# Editing a nanobody against a pyridoxamine 5'-phosphate oxidase N-terminal domain protein

## Target and starting design

The target is a pyridoxamine 5'-phosphate oxidase N-terminal domain-containing protein from unclassified Candidatus Saccharibacteria, and the sequence used may represent only one domain. The site consists of a helical stretch and the loop that follows it. The binder is a nanobody (VHH), numbered sequentially along its chain rather than by an antibody convention. All structures here are predicted, and every statement about binding is computed from their interfaces, not measured.

Target sequence: MEEIKAILSDNLIGTLATLNEDGSPWATPLHVFADDEALYWFSKDTHQHSLNIERDPRVAVTVWSQSGATRGAYVTGSATKLSAEETPAVLDIVVSAVGKIPPVFENTSAYRLPIGQINSSKSSENRWYFYT

Starting nanobody: QVQLQESGGGLVQAGGSLRLSCVASGRVDDNYAGVWFRQAPGKERKFVAAIENKSTLYAESVKGRFTISRDNAKNTVHLQMNSLKPEDTAVYYCHSVYEDTDDYYWGKGTQVTVSS

This is the structural model for those sequences.
């Protein structure tokens, strides 16, 4: 878990993988934020990856950094679109991390992906971490 | 550059009301999001409320008690705070964000103190 926070402190941009209606992959670069339990991002409801999640919540997120040694993380699981009532807690996370909120109000939602447990058999001894 | 100046803070007894104002000056676009955060002593900043166009968003702890509004003619965002509680004690910061840019601004803050 601390590995993901260290990566994001160096690079906020991750890649979100989602599934199109025909099952083909869709990859979207976006800002990723984290607390101790989950990854978060904000996207307009009309963006392709948002439409994909509405139909099929299975996703993968990859984050990586080259600050010092190259390191990264893969997080897989099911994404959840957060309600308006849940969104302020995520805004607190963002301001704590980067000192500003995203421009997120009209037709924009917060999304959550639990980080889950590390897969120690796949995780590199020194740089790459897999969570499911 | 945009500059934000808060006013309207002060000392009030529990159950009372205050109205905060945030005046934006400099280059100002009517379509920006107006935002309030607050910071209690020894704690991190917490979201309070936001307004963009006519859409509003409130932290659960203030919903029903606080109302955010915007006066575009005066480039001013207001926060009407009713039924104040001691846990509302904090420095309140105005924040503005412009869509499609990294431009963002914070005011210097105004102290609100709610005594029991």
């Amino acid at each position: 878990m601390e590995e993901i926070k260290a990566i994001l402190s160096d690079n906020l941009i991750g890649t979100l993988a989602t599934l199109n209606e025909d099952g083909s992959p869709w990859a979207t670069p976006l800002h990723v934020f984290a607390d101790d339990e989950a990854l978060y991002w904000f996207s307009k409801d009309t963006h392709q990856h948002s439409l994909n999640i509405e139909r099929d919540p299975r996703v993968a997120v990859t984050v990586w950094s080259q600050s010092g040694a190259t390191r990264g993380a893969y997080v897989t699981g099911s994404a959840t679109k957060l309600s308006a009532e849940e969104t302020p807690a995520v805004l607190d996370i963002v301001v704590s991390a980067v000192g500003k909120i995203p421009p997120v109000f009209e037709n924009t939602s917060a999304y959550r992906l639990p980080i889950g447990q590390i897969n120690s058999s796949k995780s590199s001894e020194n740089r790459w971490y897999f969570y499911t | 550059q945009v500059q934000l100046q808060e006013s309207g803070g002060g000392l009030v007894q529990a159950g009372g009301s205050l109205r905060l104002s945030c005046v934006a000056s400099g280059r100002v676009d009517d379509n920006y999001a107006g935002v309030w955060f607050r910071q209690a002593p020894g704690k991190e900043r917490k979201f309070v409320a936001a307004i963009e166009n006519k859409s509003t968003l409130y932290a659960e702890s203030v919903k029903g008690r606080f109302t955010i509004s915007r006066d575009n003619a005066k480039n001013t965002v207001h926060l009407q705070m009713n039924s104040l509680k001691p846990e509302d004690t904090a420095v309140y910061y105005c924040h503005s964000v412009y869509e499609d840019t990294d431009d963002y601004y914070w005011g210097k803050g105004t102290q609100v103190t709610v005594s029991s």

In the starting model, the nanobody's framework residues F37, F47 and W106 cover the target's helical residues P88, L91 and V95. Its CDR2 lies against target F105, while its CDR3 meets target K100, I101 and P103. Each variant is compared with the baseline, meaning the best design up to that point.

## E52Q

With E52Q in CDR2, the nanobody is expected to be a much stronger binder. The original glutamate rests against target F105 and hydrogen-bonds to its backbone. Glutamine keeps these interactions and adds hydrogen bonds to the backbone of target P103 and E106. Binder L57 also gains contact with target T87, and binder E99 with target V104.

Unlike a carboxylate, an amide can donate hydrogen bonds to backbone carbonyls, and it brings no negative charge toward target E106. Either property may explain the gain. E52Q enters the baseline.

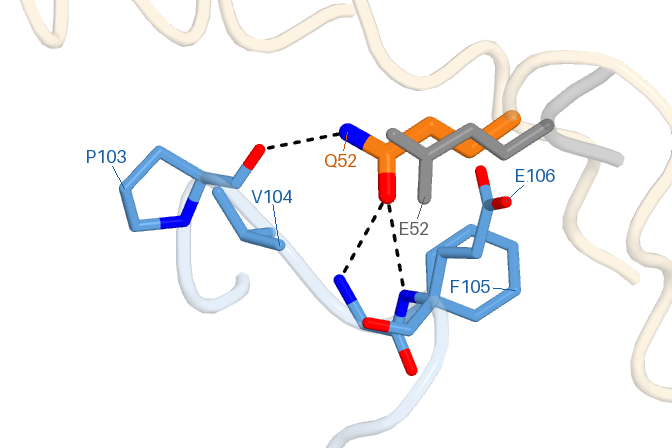
The E52Q edit beside target P103, V104, F105 and E106, with the old side chain in gray, the new one in orange and target residues in blue. Throughout, dashed lines are the polar contacts of just the one model drawn; the discussion ignores those that don't recur across predictions.

## S55R

The calculation strongly disfavors S55R, also in CDR2. Serine sits against target E106, whereas arginine gives up that contact and hydrogen-bonds to the backbone of target F105. Binder Q52 loses its bond to target P103, and binder E99 separates from target V104. No salt bridge to E106 appears, and the long cationic side chain seems to unsettle the neighboring contacts. S55 stays in the baseline.

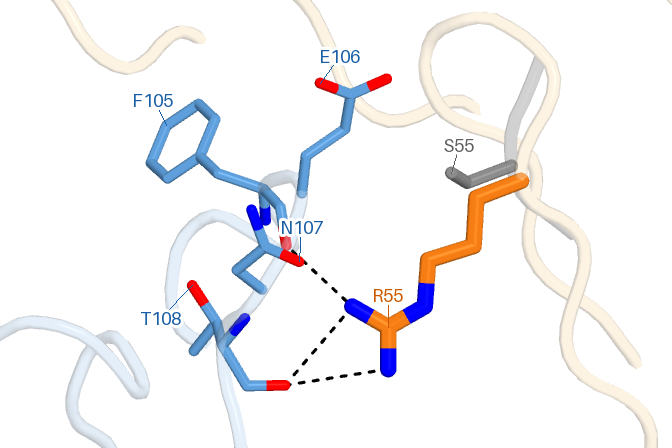
The S55R edit with target F105, E106, N107 and T108.

## E99I

E99I, in CDR3, is expected to give a much weaker binder. Glutamate contacts target V104, while isoleucine lies against target P103 instead. Binder Q52 also loses its hydrogen bonds to the backbone of target P103, F105 and E106. The branched, nonpolar side chain may change how the target loop sits between CDR3 and CDR2, at a cost its new contact does not repay. The edit is dropped.

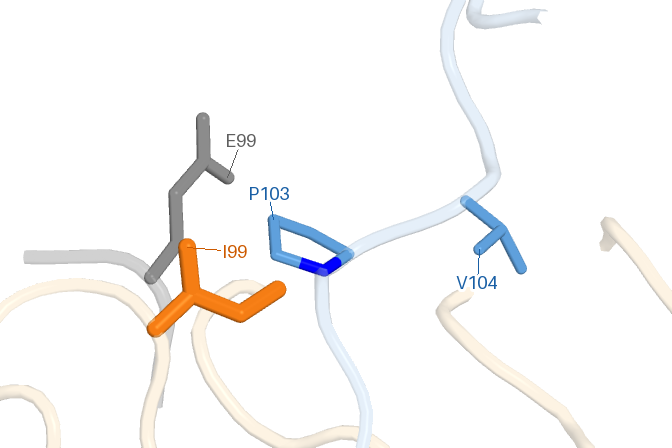
The E99I edit with target P103 and V104.

## Y104W

Enlarging a CDR3 aromatic with Y104W is heavily disfavored by the calculation. Both rings lie against target K100, so the visible changes are elsewhere. Binder A33 and A50 lose contact with target F105, and binder Q52 loses its bond to target P103, although binder E99 now reaches F105. The bulkier indole probably shifts the nanobody enough to loosen its fit around that phenylalanine. The baseline keeps Y104.

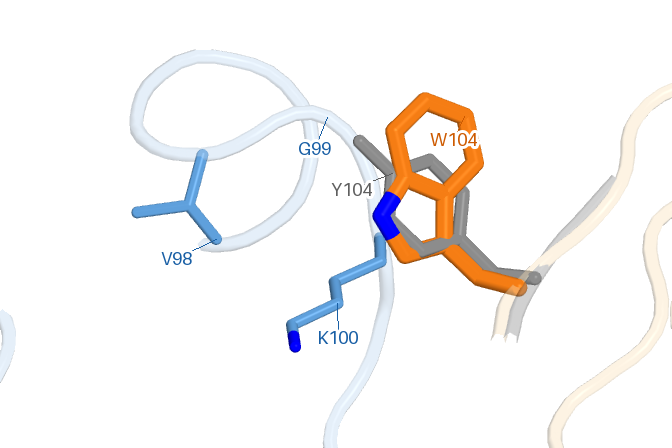
The Y104W edit with target V98, G99 and K100.

## A33I

The CDR1 edit A33I yields a design expected to be a stronger binder. Alanine sits against target F105, but isoleucine only grazes F105 and I101. Around it the interface rearranges: binder K46 forms a salt bridge with target D92, binder S55 meets target F105, and binder L57 meets target V104.

The gain plausibly comes from this adjusted fit more than from the isoleucine's own contacts. Binder Q52 loses its hydrogen bonds to the target backbone in the process, so a favorable model does not require them. A33I is carried forward alongside E52Q.

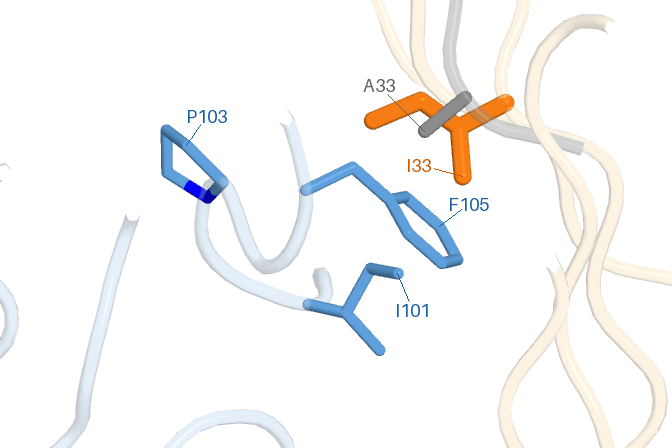
The A33I edit with target I101, P103 and F105.

## H95K

A much weaker binder is expected from H95K, at the base of CDR3. Histidine fits against target K100 and I101 and hydrogen-bonds to the I101 backbone. With lysine, the nanobody cannot be placed reliably on the target, so its new contacts are unknown. The edit replaces a compact ring with a flexible chain and would bring positive charge near target K100, either of which could be costly. H95 is retained.

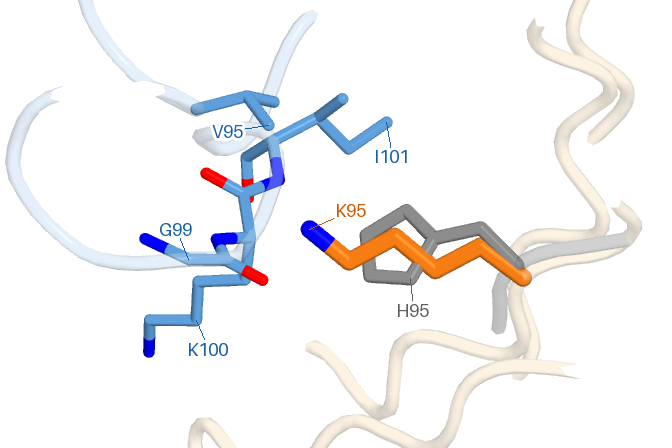
The H95K edit, laid onto the earlier design's pose, with target V95, G99, K100 and I101.

## V97W

V97W, further along CDR3, is strongly disfavored by the calculation. Valine makes only marginal contact with target K100 and I101, whereas tryptophan presses against target P103. No other contacts change to account for the result. The large ring may simply be difficult to accommodate beside this proline-containing loop. The baseline is unchanged.

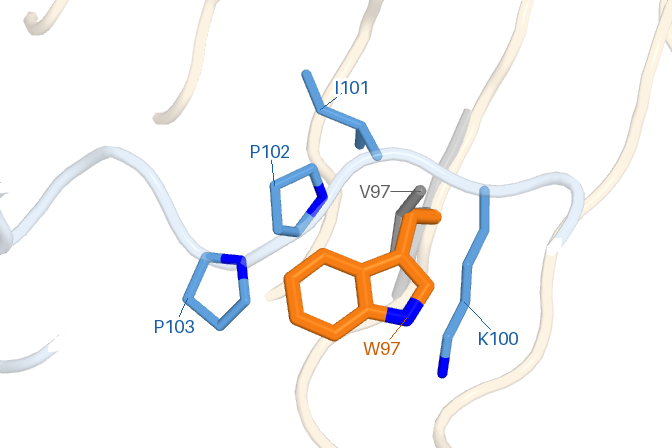
The V97W edit with target K100, I101, P102 and P103.

## L57D

The CDR2 variant L57D is expected to be a far weaker binder. Leucine nestles against target V104 and F105, and with aspartate the prediction no longer settles on a dependable complex. A short, charged side chain is a poor partner for these nonpolar residues, and stripping water from it without supplying a polar partner is probably costly. L57 stays.

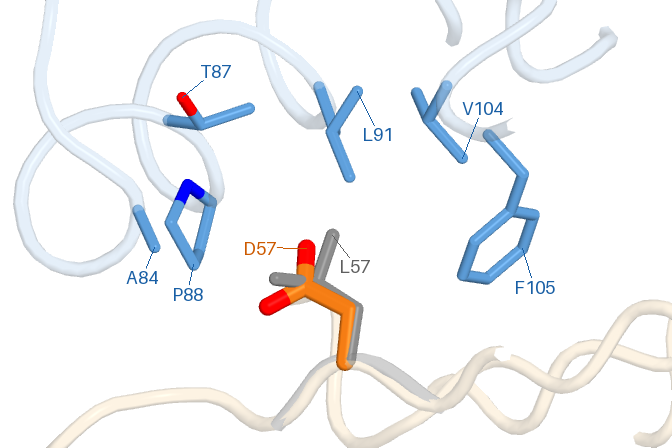
The L57D edit, laid onto the earlier design's pose, with target A84, T87, P88, L91, V104 and F105.

## I51V

The calculation is essentially indifferent to I51V in CDR2. Isoleucine and valine each just brush target F105. Binder L57 loses contact with target V104, at no evident cost. Position 51 appears too peripheral for the removal of a methylene group to matter, and the edit is not adopted.

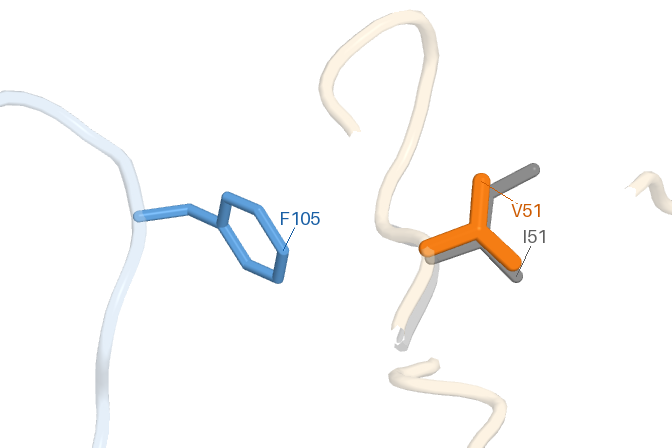
The I51V edit with target F105.

## Y104R

With Y104R in CDR3, the nanobody is expected to be a much weaker binder. Tyrosine lies along target G99 and K100, while the arginine variant has no well-defined binding pose. Repulsion from K100 may contribute, but it cannot explain the earlier result with uncharged tryptophan. Together, these variants suggest that the position depends on the size and shape of the tyrosine ring, which the baseline retains.

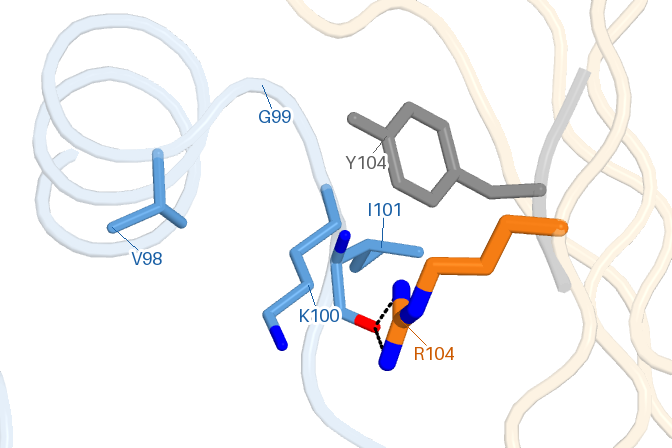
The Y104R edit with target V98, G99, K100 and I101.

## Y58F

Y58F, in CDR2, is neither favored nor disfavored by the calculation. Both aromatic side chains sit at the fringe of the interface, in faint contact with target P88. The tyrosine hydroxyl appears to contribute little, and the baseline stays as it is.

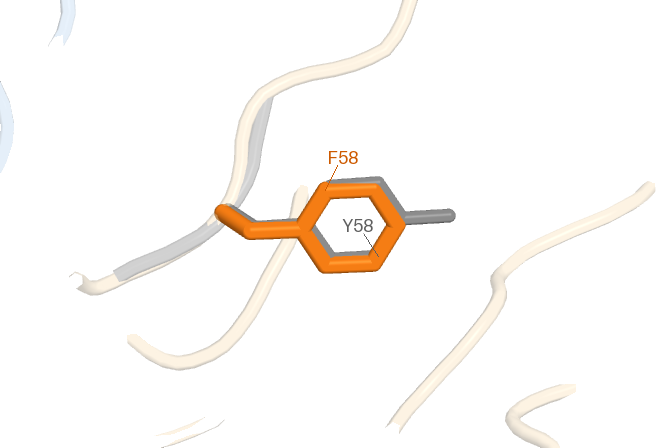
The Y58F edit, with no target residue near enough to be drawn.

## Y58E

Y58E is expected to bind about as well as the baseline. Glutamate, like tyrosine, hardly reaches target P88, while neighboring binder L57 trades its contact with target V104 for one with A84. Tolerance of both phenylalanine and glutamate suggests that the target is insensitive to the chemistry at this position. Y58 is kept.

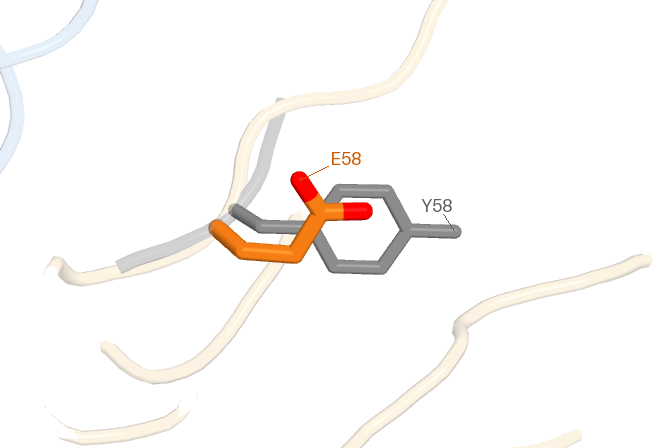
The Y58E edit, which has no target residue close enough to show.

## S55E

The calculation favors S55E in CDR2. In the current baseline, serine touches target F105. Glutamate preserves that contact and adds a hydrogen bond to the backbone of target E106, while binder L57 gains contact with target A84.

Side-chain charges alone would point the other way, since arginine looks like the natural partner for E106. The models instead suggest that what matters is reaching the loop backbone while staying against F105, which glutamate does and arginine does not. The two edits are made on different baselines, however, so the comparison is indirect. S55E joins the baseline.

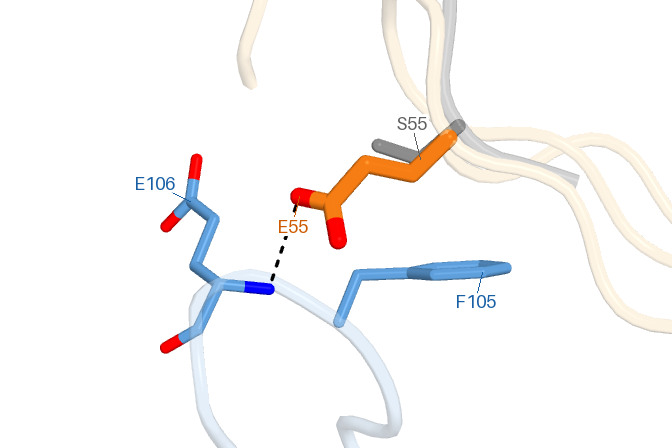
The S55E edit with target F105 and E106.

## A59L

A59L, at the end of CDR2, is expected to make a stronger binder. Alanine and leucine both make only glancing contact with target P88, and the one visible gain is that binder E60 now rests against target E85. Because this pairs two acidic residues, the contacts do not readily explain the improvement, though a small change in how the segment meets the helix is possible. The edit is carried forward.

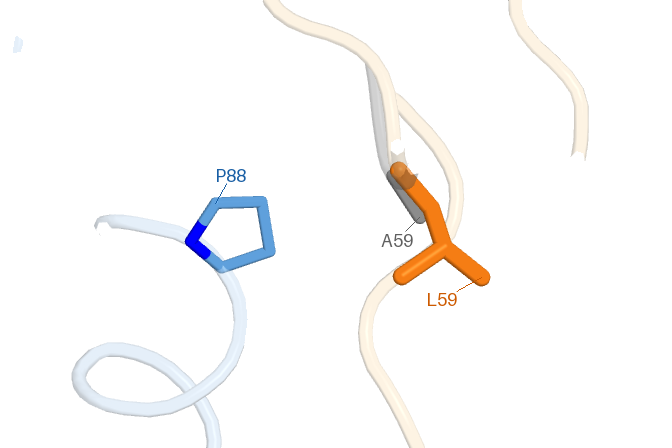
The A59L edit with target P88.

## H95N

The CDR3 edit H95N is strongly disfavored by the calculation. Histidine contacts target K100 and I101 and bonds to the I101 backbone, whereas the asparagine variant gives no trustworthy pose. Asparagine is neutral and can form hydrogen bonds, so charge alone cannot account for the results at this position. Both replacements lack the imidazole ring, which probably supplies shape and hydrogen-bond geometry together. H95 remains.

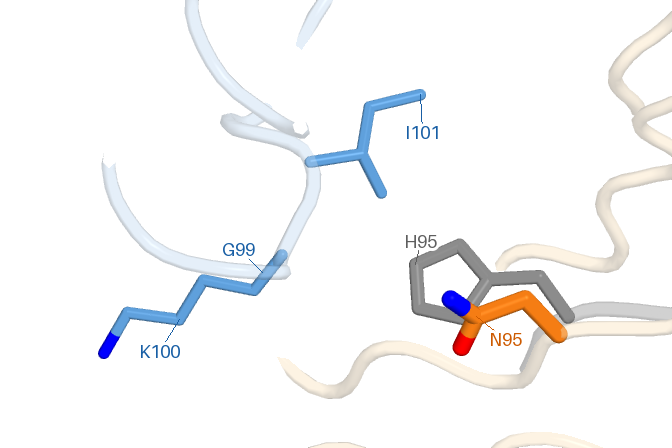
The H95N edit with target G99, K100 and I101.

## V28I

V28I, in CDR1, leaves expected binding about the same. Neither valine nor isoleucine makes consistent contact with the target, so the added methylene has no obvious partner. The edit is not adopted.

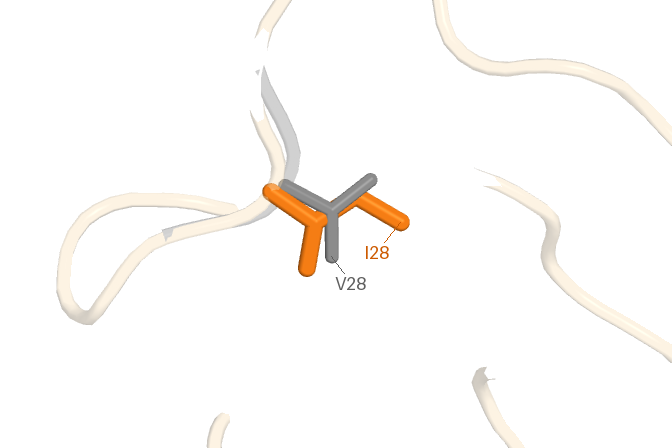
The V28I edit, with no target residue within drawing range.

## Resulting design

The best design overall combines A33I, E52Q, S55E and A59L. Its interface is predicted with confidence, and it is expected to be a much stronger binder than the starting nanobody.

Final nanobody: QVQLQESGGGLVQAGGSLRLSCVASGRVDDNYIGVWFRQAPGKERKFVAAIQNKETLYLESVKGRFTISRDNAKNTVHLQMNSLKPEDTAVYYCHSVYEDTDDYYWGKGTQVTVSS

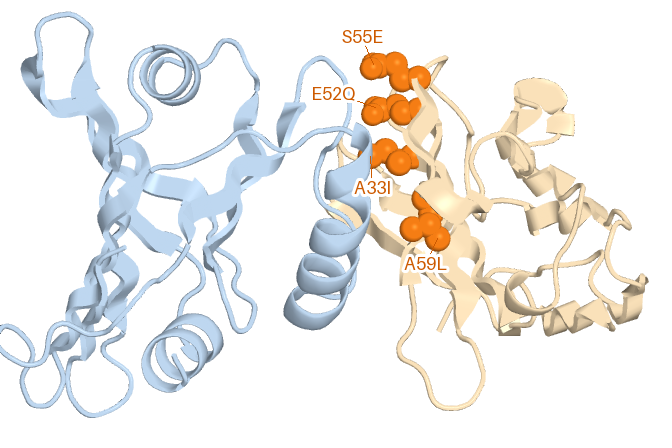
The whole final complex, with the target in pale blue, the nanobody in pale orange and the side chains that differ from the start as orange spheres.

## What the target wants from a binder

The predictions favor aromatic and aliphatic coverage of the target's helical face and of I101 in the adjoining loop. Binder F47 covers target P88 and L91, F37 and W106 cover V95, and V35 and F37 meet I101. Backbone hydrogen bonds link binder F47 to target D92 and binder W106 to target G99. These positions are not edited here, so their importance is inferred from their contacts.

Around target F105, the models favor binder A50, a neutral amide at 52, glutamate at 55 to reach the E106 backbone, and nonpolar leucine at 57. Around target G99, K100 and I101, they favor histidine at 95 and tyrosine at 104, accompanied by a salt bridge from binder D102 to K100. Isoleucine at 33 and leucine at 59 are also favored, apparently through indirect effects on fit, whereas positions 28, 51 and 58 tolerate the edits tried.

The predictions argue against replacing binder H95 or Y104, and against tryptophan at 97, isoleucine at 99, arginine at 55 or aspartate at 57. Overall, they favor a close fit to the target loop and its backbone over added bulk or charges matched simply by proximity.